# Reading an Antibody Interface on a DsrE Family Protein

## How the starting design sits

Our target is a DsrE family protein from the bacterium Desulfurella, and our binder is an antibody Fv, a heavy and a light variable domain. Structures and outcomes alike are computed here by a structure prediction model; nobody has tested binding in the lab.

Target sequence: MSKAKVVIILVNQNVDVVKTGILFGSNASKYNWFDDVKFFLMGESENTILGNDELINTLKELEAIACKFVAKEKGIDQIYKEKGFKLEYIGEPLSNLINNGYVPMVF

Starting design: VH: EVQLVESGGGLVQPGGSLRLSCAASGFTVSSYYMHWVRQAPGKGLEWVAKISSSGSLIYYADSVKGRFTISADTSKNTAYLQMNSLRAEDTAVYYCSRGDVYKTSGGFDYWGQGTLVTVSS VL: DIQMTQSPSSLSASVGDRVTITCRASQDISLWLAWYQQKPGKAPKLLIYSAKRLESGVPSRFSGSRSGTDFTLTISSLQPEDFATYYCQQNLDSEGYTFGQGTKVEIK

The two are predicted to dock like this:
Amino acid sequence: MSKAKVVIILVNQNVDVVKTGILFGSNASKYNWFDDVKFFLMGESENTILGNDELINTLKELEAIACKFVAKEKGIDQIYKEKGFKLEYIGEPLSNLINNGYVPMVF
Amino acid sequence: EVQLVESGGGLVQPGGSLRLSCAASGFTVSSYYMHWVRQAPGKGLEWVAKISSSGSLIYYADSVKGRFTISADTSKNTAYLQMNSLRAEDTAVYYCSRGDVYKTSGGFDYWGQGTLVTVSS
Amino acid sequence: DIQMTQSPSSLSASVGDRVTITCRASQDISLWLAWYQQKPGKAPKLLIYSAKRLESGVPSRFSGSRSGTDFTLTISSLQPEDFATYYCQQNLDSEGYTFGQGTKVEIK
């Protein structure tokens, strides 16, 4: 029987909530709790992780993608480009994941 | 089985136009990003254009911006590349490929066989 | 634009050899790099995505690695069907994808 597929959506301004989402999703991926785990940043979390290189590097290794629209609205899109962190307009990608049965979990 | 088949290539004079088609089977074009990539004879690969799964996001390489238009017709499961104001440097084999931005890599996992466009007087 | 500098431009090798091809990105692209194989007269074929992940159906003799902005494709024991041209591609930038100039692997 197939296991669920999950998309972790990191939104929170509280870094401890963001860290909890990262820990859950990374362990889920490491221990195969789900058939797939994806990571998006969408909202205040995109500002929250700046200045924390450990979190940035962890999220890059998890192949996380940040929302380009939010980054541009906050004026931080150049910072993300310089840090090699992928930015996308994620509305369609996230919708496609959900339409293909990914369970969203928001932190 | 996923397949992409390009057509519409041929010989054209500078300043002319051609329309390339990329017929897809084994998947729906509305579920993937579609790309055009070209390769001049004896040269490397050059990305040309991208259209998102809904058609709402469209991007072009600077070398073709304003001259080429990418589109898709979901009822025919086909992507298109309209090429106008063609130049000699546009001479290449044109491949269509599919991408998946919500995949971890964003790599282009399936490609068509290519169609040759020759721009010469 | 993110430039991909691929080396060598060509190499000669014998069946059974270990072959190494490198790409350098002009900036940090994290893991957003793919490797393709192209045989004469054929379309490119995806080999490696996310710098290290083997595409389905690709033989395990192919592997990818990353050190900072330097990426390596390795063929552990070259087979006759591996004589081809290999390209890297960055896909960090979703508005412009960049390929390396290619490495031709020829029979010695």
């Amino acid at each position: 029987m197939s296991k669920a597929k999950v998309v972790i959506i990191l939104v929170n301004q509280n870094v401890d909530v963001v860290k909890t989402g990262i820990l859950f999703g990374s362990n889920a991926s490491k221990y195969n709790w789900f058939d797939d785990v994806k990571f998006f940043l969408m909202g205040e979390s995109e500002n929250t992780i700046l200045g924390n290189d450990e979190l940035i590097n962890t999220l890059k290794e998890l192949e996380a993608i940040a929302c380009k629209f939010v980054a541009k609205e906050k004026g931080i899109d150049q910072i993300y480009k310089e840090k090699g962190f992928k930015l996308e307009y994620i509305g369609e990608p996230l919708s496609n994941l959900i339409n293909n049965g990914y369970v969203p979990m928001v932190f | 089985e996923v397949q992409l088949v390009e057509s519409g290539g041929g010989l054209v004079q500078p300043g002319g136009s051609l329309r390339l088609s990329c017929a897809a089977s084994g998947f729906t074009v509305s579920s993937y990003y579609m790309h055009w990539v070209r390769q001049a004879p004896g040269k490397g690969l050059e990305w040309v254009a991208k259209i998102s799964s809904s058609g709402s996001l469209i991007y072009y390489a600077d070398s073709v911006k304003g001259r080429f238009t990418i589109s898709a017709d979901t009822s025919k499961n086909t992507a298109y590349l309209q090429m106008n104001s063609l130049r000699a440097e546009d001479t290449a084999v044109y491949y269509c490929s599919r991408g998946d931005v919500y995949k971890t890599s964003g790599g282009f996992d399936y490609w068509g066989q290519g169609t040759l466009v020759t721009v010469s007087s | 634009d993110i430039q991909m500098t691929q080396s060598p431009s060509s190499l000669s090798a014998s069946v059974g050899d270990r072959v190494t091809i490198t790409c350098r990105a002009s900036q940090d692209i994290s893991l957003w790099l793919a490797w393709y194989q192209q045989k004469p007269g054929k379309a490119p074929k995806l080999l490696i995505y996310s710098a290290k992940r083997l595409e389905s159906g690709v033989p395990s003799r192919f592997s990818g690695s990353r050190s900072g902005t330097d990426f390596t494709l390795t063929i552990s024991s070259l087979q006759p069907e591996d004589f081809a041209t290999y390209y890297c591609q960055q896909n960090l930038d979703s508005e412009g994808y960049t390929f390396g100039q290619g490495t031709k692997v020829e029979i010695k």

Numbers run sequentially along each chain, not by an antibody numbering scheme.

In the starting model, the heavy chain sits over a target helix. Serines 52, 53, 54 and 56 in CDR-H2 hydrogen-bond to target Glu92, heavy Leu57 packs against target Tyr89, and heavy Tyr102 in CDR-H3 rests on target Leu97.

The light chain covers a more charged region. Light Asp28 forms a salt bridge with target Lys60, light Glu95 with target Lys68, light Arg53 with target Glu63, and light Arg66 with target Glu61. Between them, light Trp32 and light Leu92 lie against target Lys86. Each round mutates the best design so far, which we call the reference.

## Heavy position 102 and the first light-chain loop

Round one makes two mutations: heavy tyrosine 102 to leucine and light serine 30 to alanine. The result is a better predicted binder, and it becomes the reference. Leu102 still packs on target Leu97, and its backbone now hydrogen-bonds to target Lys38. Light Ala30 stays against target Lys60, as the serine did. Leucine suits a greasy neighbor like Leu97, but the contacts don't tell us which mutation helps.

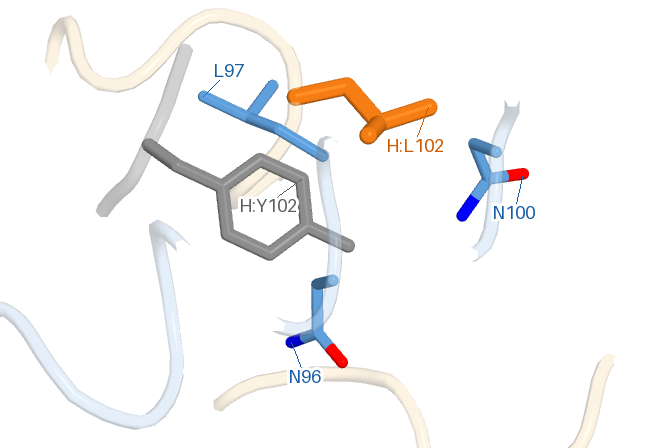
Heavy tyrosine 102 to leucine near target Asn96, Leu97 and Asn100, with the old side chain gray, the new one orange, the target's residues blue, and the old binder laid onto the new pose. The close-ups each come from a single predicted structure, whose polar contacts are dashed; the text follows the consensus of the predictions, so the two can differ.

Round two takes heavy leucine 102 to asparagine and light alanine 30 to arginine. This is a far poorer predicted binder, so the reference stands. The model no longer settles on a placement for the complex, which leaves no new contacts to read. A plausible reason is that a polar side chain now faces Leu97 while a positive one faces Lys60, though the two effects can't be separated.

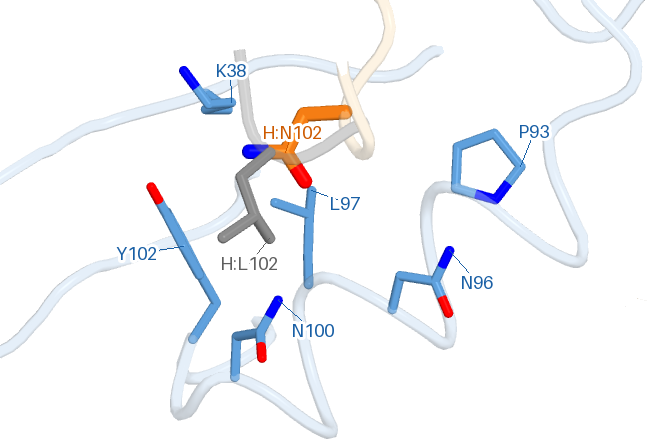
Heavy leucine 102 to asparagine, with target Lys38, Pro93, Asn96, Leu97, Asn100 and Tyr102.

Round three combines heavy tyrosine 59 to phenylalanine, heavy leucine 102 to tyrosine and light isoleucine 29 to leucine. As a predicted binder it is level with the reference, which we keep. Tyr102 spreads over target Lys38, Phe40, Ile65 and Leu97, and its side chain hydrogen-bonds to the backbone of target Phe39. Phe59 packs on target Tyr89, which the tyrosine only grazed, and light Leu29 still makes just a glancing contact with target Gly84. The extra contacts bring no predicted gain, and the model doesn't show why.

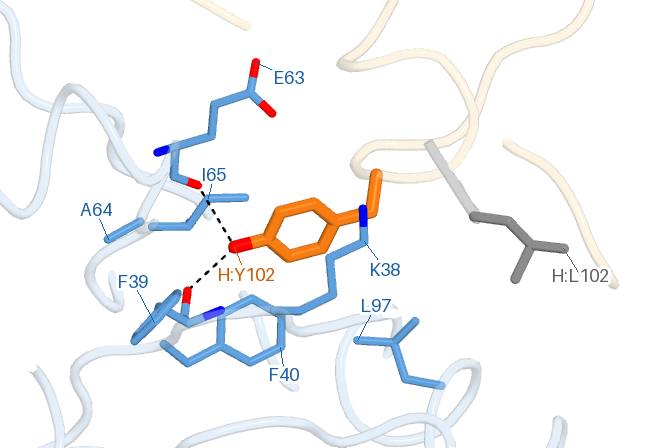
Heavy leucine 102 to tyrosine, with target Lys38, Phe39, Phe40, Glu63, Ala64, Ile65 and Leu97, and the old binder laid onto the new pose.

In round four, heavy leucine 102 becomes glutamine, light aspartate 28 methionine and light tryptophan 32 lysine. It is a poorer predicted binder and is set aside. Gln102 keeps its contacts with target Lys38 and Leu97 and even reaches target Asn100 and Tyr102. The light chain loses more: Met28 gives up the salt bridge with target Lys60, and Lys32 keeps only target Lys86, letting go of Glu63 and Ile65. Probably the light chain suffers from trading negative charge for positive beside target lysines.

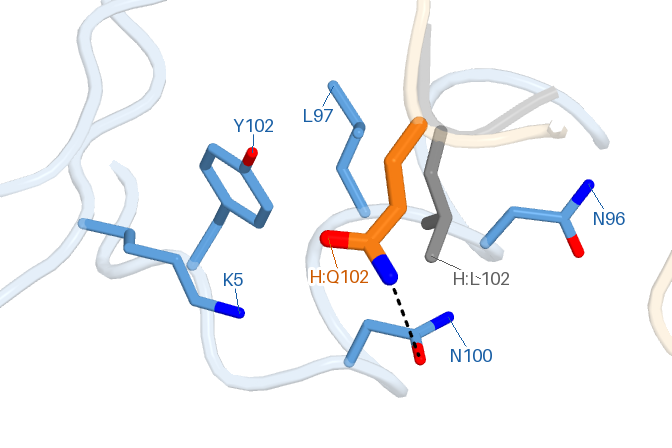
Heavy leucine 102 to glutamine, with target Lys5, Asn96, Leu97, Asn100 and Tyr102.

## Heavy 33, CDR-H2 and the light chain's third loop

Round five changes heavy tyrosine 33 to isoleucine, heavy tyrosine 59 to tryptophan and light leucine 92 to valine. The trio makes a far poorer predicted binder, and the reference holds. Heavy Tyr33 had brushed target Glu88, Tyr89, Glu92 and Pro93; Ile33 has no steady contact. Trp59 does pack on target Tyr89. Light Val92 keeps target Gly84 and Lys86 but loses Phe85, perhaps because it is smaller. That seems a modest loss for so large a drop, so the contacts explain only part of it.

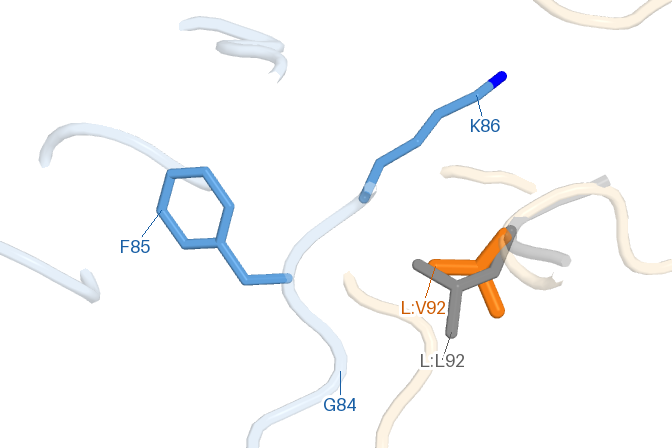
Light leucine 92 to valine, with target Gly84, Phe85 and Lys86.

Round six pairs heavy leucine 102 to tyrosine with light glutamine 27 to methionine. The prediction barely moves, and the reference is unchanged. Tyr102 again covers target Lys38, Phe40, Ile65 and Leu97, this time keeping the backbone hydrogen bond to Lys38. Light Gln27 had bonded through its side chain to the backbone of target Lys81, and Met27 merely grazes that residue. Wider packing on one side may offset the lost hydrogen bond on the other.

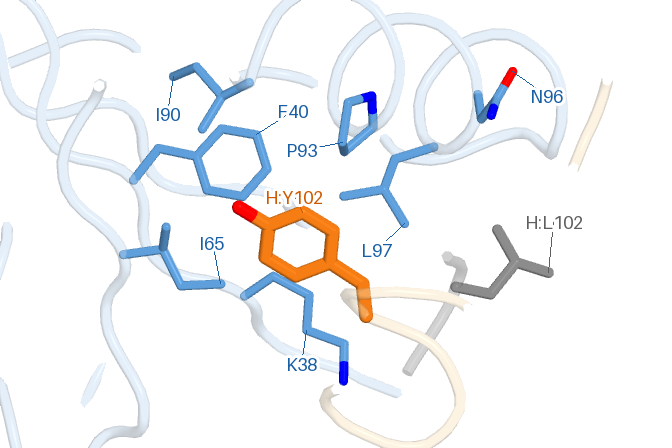
Heavy leucine 102 to tyrosine, with target Lys38, Phe40, Ile65, Ile90, Pro93, Asn96 and Leu97.

Round seven brings heavy serine 54 to aspartate and light leucine 92 to glycine. It gives a poorer predicted binder, so we go back to the reference. Asp54 keeps its backbone hydrogen bond to target Glu92 but sets a negative side chain beside that negative residue. Light Gly92, with no side chain to offer, loses the packing on target Gly84 and Phe85 and only skims Lys86. Either repulsion or lost packing could account for the decline.

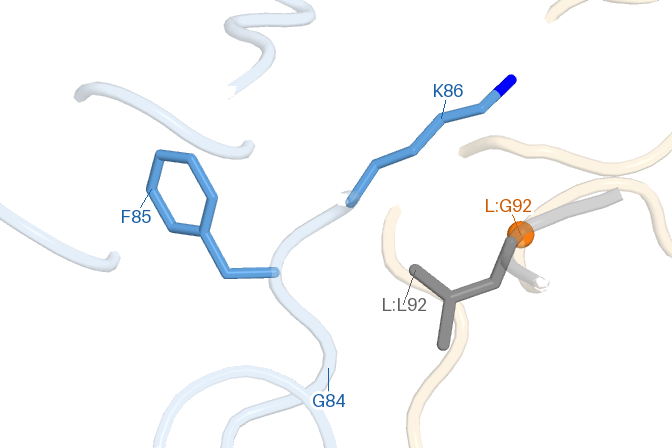
Light leucine 92 to glycine, with target Gly84, Phe85 and Lys86.

Round eight shortens heavy leucine 57 to alanine and turns light isoleucine 29 into aspartate. This is a far poorer predicted binder, and it is dropped. Ala57 no longer reaches target Tyr89, which Leu57 had packed on. Light Asp29 comes only loosely near target Lys81, Lys83 and Gly84, while heavy Leu102 loses its backbone bond to target Lys38. The short alanine is a reasonable suspect, but Asp29 came with it.

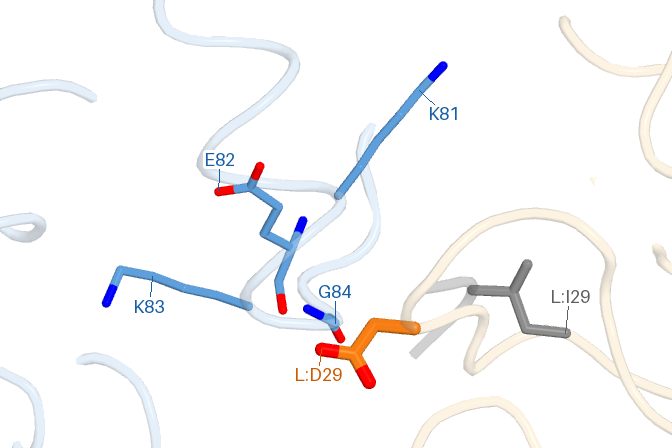
Light isoleucine 29 to aspartate, with target Lys81, Glu82, Lys83 and Gly84, and the old binder laid onto the new pose.

Round nine carries heavy tyrosine 33 to arginine, heavy leucine 57 to valine and light isoleucine 29 to arginine. Again the outcome is a far poorer predicted binder, and the reference stays put. The complex has no dependable modelled placement, so we can't say what the new side chains touch. Light Arg29 would bring positive charge toward a lysine-rich stretch, which may hurt, but any of the three could be to blame.

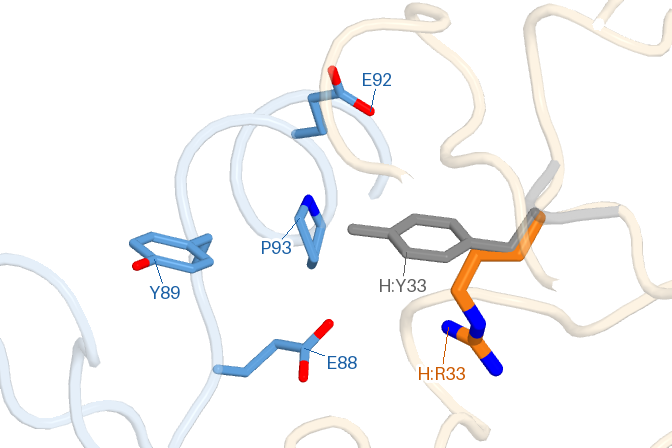
Heavy tyrosine 33 to arginine, with target Glu88, Tyr89, Glu92 and Pro93, and the variant laid onto the earlier design's pose.

## CDR-H3 packing and the patch around target Lys86

Round ten swaps heavy leucine 102 for phenylalanine and light arginine 53 for lysine. It is an equally good predicted binder, no more, and the reference remains. Phe102 packs on target Lys38, Phe40, Ile65, Pro93 and Leu97, though the backbone bond to Lys38 goes. Light Lys53 holds the same salt bridge with target Glu63, as expected when one positive side chain replaces another.

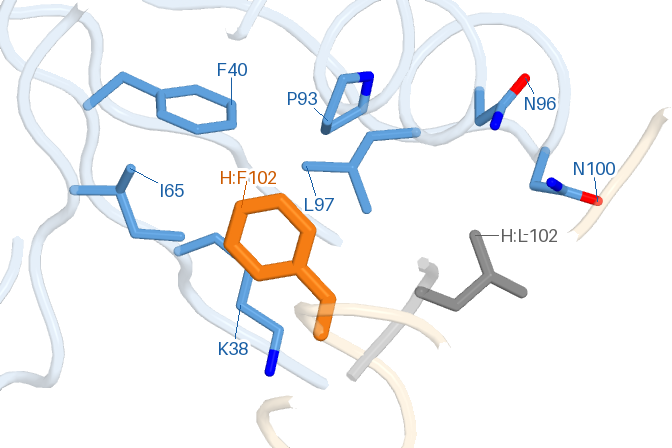
Heavy leucine 102 to phenylalanine, with target Lys38, Phe40, Ile65, Pro93, Asn96, Leu97 and Asn100.

Round eleven works in CDR-L3 alone: light leucine 92 to alanine and light glutamate 95 to arginine. The pair yields a far poorer predicted binder, and nothing is carried forward. In the reference, Leu92 packs on target Gly84, Phe85 and Lys86, and Glu95 forms a salt bridge with target Lys68. With both changed, the model finds no reliable placement. Arg95 would face Lys68 with matching charge, a likely problem, though the smaller Ala92 may share the blame.

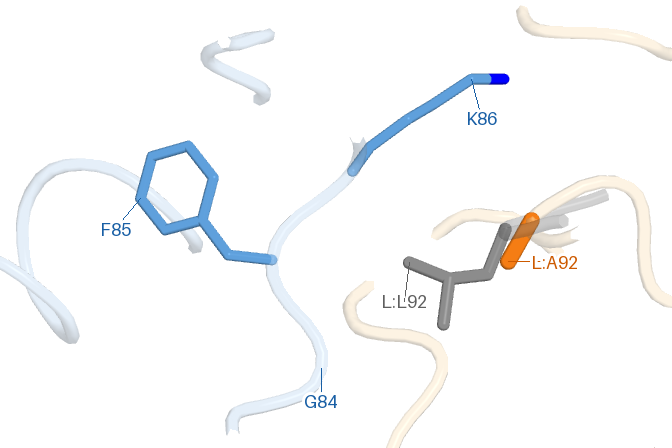
Light leucine 92 to alanine, with target Gly84, Phe85 and Lys86, and the variant laid onto the earlier design's pose.

In round twelve, heavy tyrosine 33 becomes leucine, light alanine 30 aspartate and light serine 50 proline. Together they make a poorer predicted binder, and the reference survives. Heavy Leu33 loses the glancing contacts of the tyrosine. Light Asp30 still packs on target Lys60, and light Pro50 grazes target Glu63 much as the serine did. Elsewhere, light Arg66 drops its salt bridge with target Glu61. A negative charge near Lys60 ought to be welcome, so the contacts don't settle which mutation costs the design.

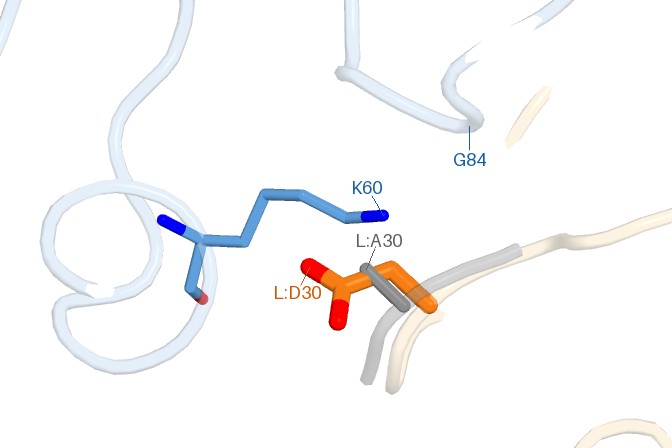
Light alanine 30 to aspartate, with target Lys60 and Gly84.

Round thirteen joins heavy valine 101 to glutamine, light leucine 31 to asparagine and light leucine 92 to phenylalanine. This is a better predicted binder, and it becomes the new reference. Light Phe92 packs on the same target residues as the leucine, Gly84, Phe85 and Lys86. Light Asn31 replaces packing on target Glu61 with a hydrogen bond to it, and heavy Gln101 lightly touches target Asn96. The larger aromatic ring may cover its patch more fully, but the three mutations share the credit.

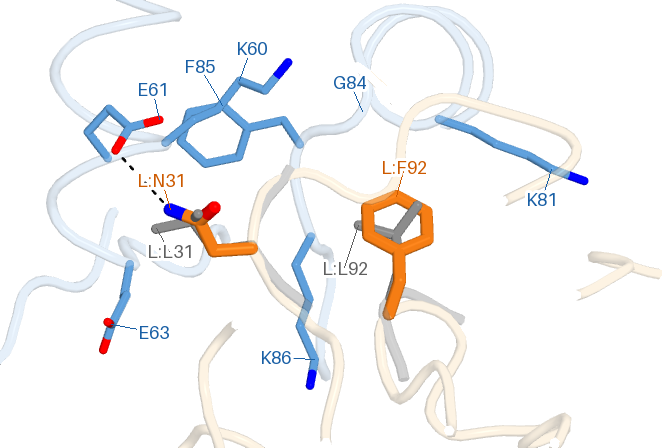
Light leucine 92 to phenylalanine and light leucine 31 to asparagine, with target Lys60, Glu61, Glu63, Lys81, Gly84, Phe85 and Lys86.

## Light 53 and 91, and the heavy side of the cleft

Round fourteen takes heavy glycine 107 to threonine, light arginine 53 to lysine and light asparagine 91 to aspartate. It too is a better predicted binder, and it replaces the reference. Lys53 keeps the salt bridge with target Glu63, Asp91 keeps its backbone hydrogen bond to target Lys86, and Thr107 touches nothing steadily. Heavy Thr104 gains a backbone bond to Lys86. Negative charge on Asp91 near that lysine may help, but the contacts don't prove it.

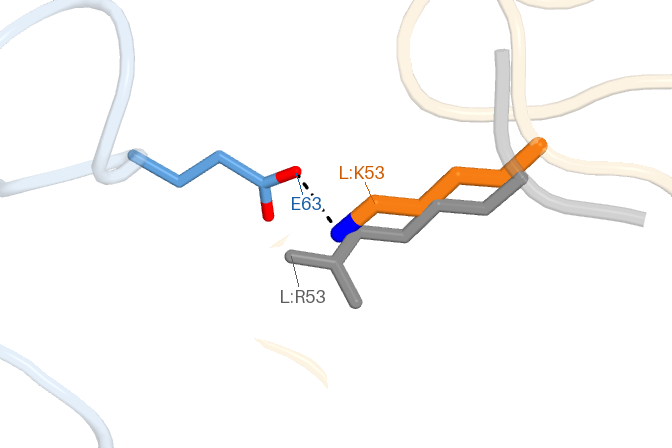
Light arginine 53 to lysine, with target Glu63.

Round fifteen reverses two earlier mutations: heavy glutamine 101 to valine and light lysine 53 to arginine. The design is predicted to bind about as well as the reference, which stays. Val101 still packs on target Asn96 but can't keep glutamine's side-chain hydrogen bond. Arg53 holds its salt bridge with target Glu63. Those changes appear to matter little to the prediction.

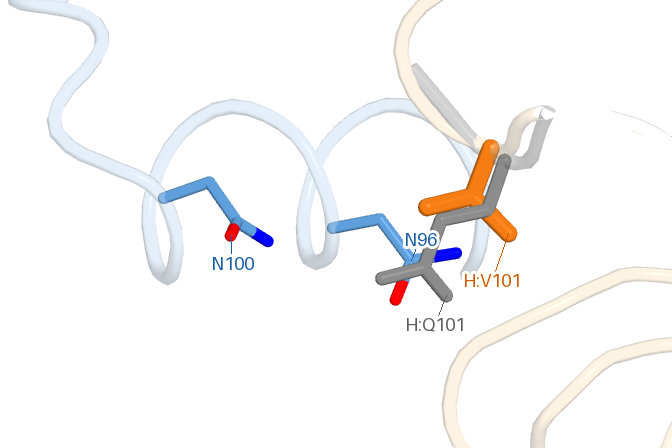
Heavy glutamine 101 to valine, with target Asn96 and Asn100.

Round sixteen tries heavy tyrosine 33 to methionine and heavy serine 53 to arginine. There is no real change in predicted binding, so the reference is kept. Met33 has no steady contact, where the tyrosine had only light ones. Arg53 retains the backbone bond to target Glu92, packs on Glu92 and Asn96, and hydrogen-bonds to Asn96, but the serine's side-chain bond to Glu92 is gone. Meanwhile heavy Leu102 no longer packs on target Leu97. Gains and losses seem to cancel.

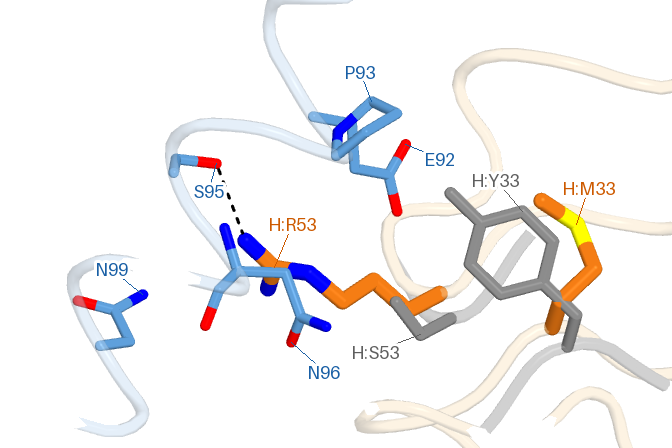
Heavy serine 53 to arginine and heavy tyrosine 33 to methionine, with target Glu92, Pro93, Ser95, Asn96 and Asn99.

Round seventeen mutates heavy serine 52 to leucine, heavy threonine 104 to aspartate and light serine 94 to lysine. The result is a far poorer predicted binder, and the reference stands. Leu52 packs on target Glu92 but can't hydrogen-bond to it, and neighboring Ser53 and Ser54 lose their backbone bonds there. Asp104 gains a salt bridge with target Lys86 yet gives up packing on Lys38 and Ile65. Light Lys94 sits near target Lys68, like charge beside like. Losing polar partners for Glu92 may weigh heavily, but no single mutation can be blamed.

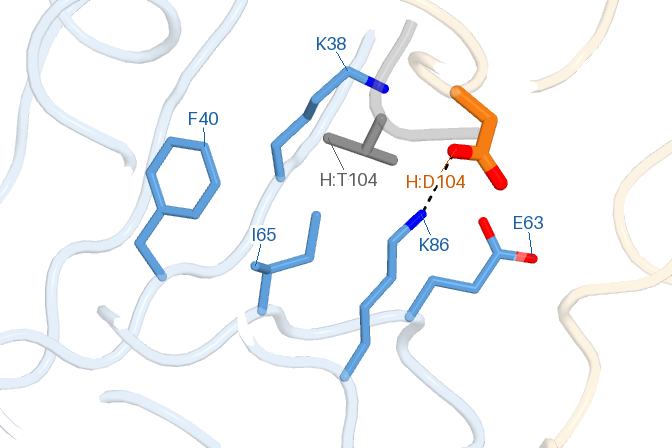
Heavy threonine 104 to aspartate, with target Lys38, Phe40, Glu63, Ile65 and Lys86.

## What this target wants from a binder

The best design is the one from round fourteen, a far better predicted binder than the start.

Final sequence: VH: EVQLVESGGGLVQPGGSLRLSCAASGFTVSSYYMHWVRQAPGKGLEWVAKISSSGSLIYYADSVKGRFTISADTSKNTAYLQMNSLRAEDTAVYYCSRGDQLKTSGTFDYWGQGTLVTVSS VL: DIQMTQSPSSLSASVGDRVTITCRASQDIANWLAWYQQKPGKAPKLLIYSAKKLESGVPSRFSGSRSGTDFTLTISSLQPEDFATYYCQQDFDSEGYTFGQGTKVEIK

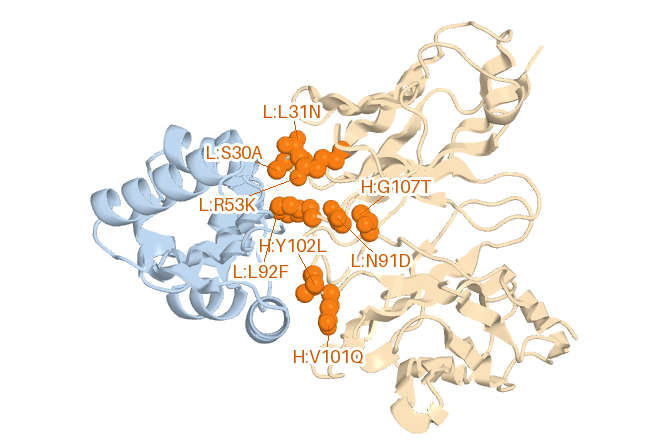
The whole final complex, with the target pale blue, the binder pale orange, and the side chains that differ from the start as orange spheres.

On the heavy side, the predictions favor small polar residues in CDR-H2, where serines 52, 53, 54 and 56 meet target Glu92. Arginine at 53 is tolerated, but aspartate at 54 and leucine at 52 appear only in poorer rounds. Keep leucine at 57 for target Tyr89; alanine and valine both fared badly, though always beside a charged residue at light 29. Position 102 calls for a hydrophobic side chain over target Leu97. Leucine, tyrosine and phenylalanine come out about level, while asparagine and glutamine fall in poorer rounds with other mutations.

On the light side, the predictions favor a large hydrophobic residue at 92, against target Gly84, Phe85 and Lys86. Phenylalanine is in the best design; valine, alanine and glycine all accompany declines. Keep tryptophan at 32, and keep the negative charges of Asp28 and Glu95 facing target Lys60 and Lys68. At 53, either lysine or arginine serves target Glu63.

Above all, avoid adding positive charge beside the target's lysines or negative charge beside Glu92. Mutations mostly came in groups, so treat these as well-supported suspicions, not proofs. And don't simply count contacts: several rounds gained some and were predicted to bind no better.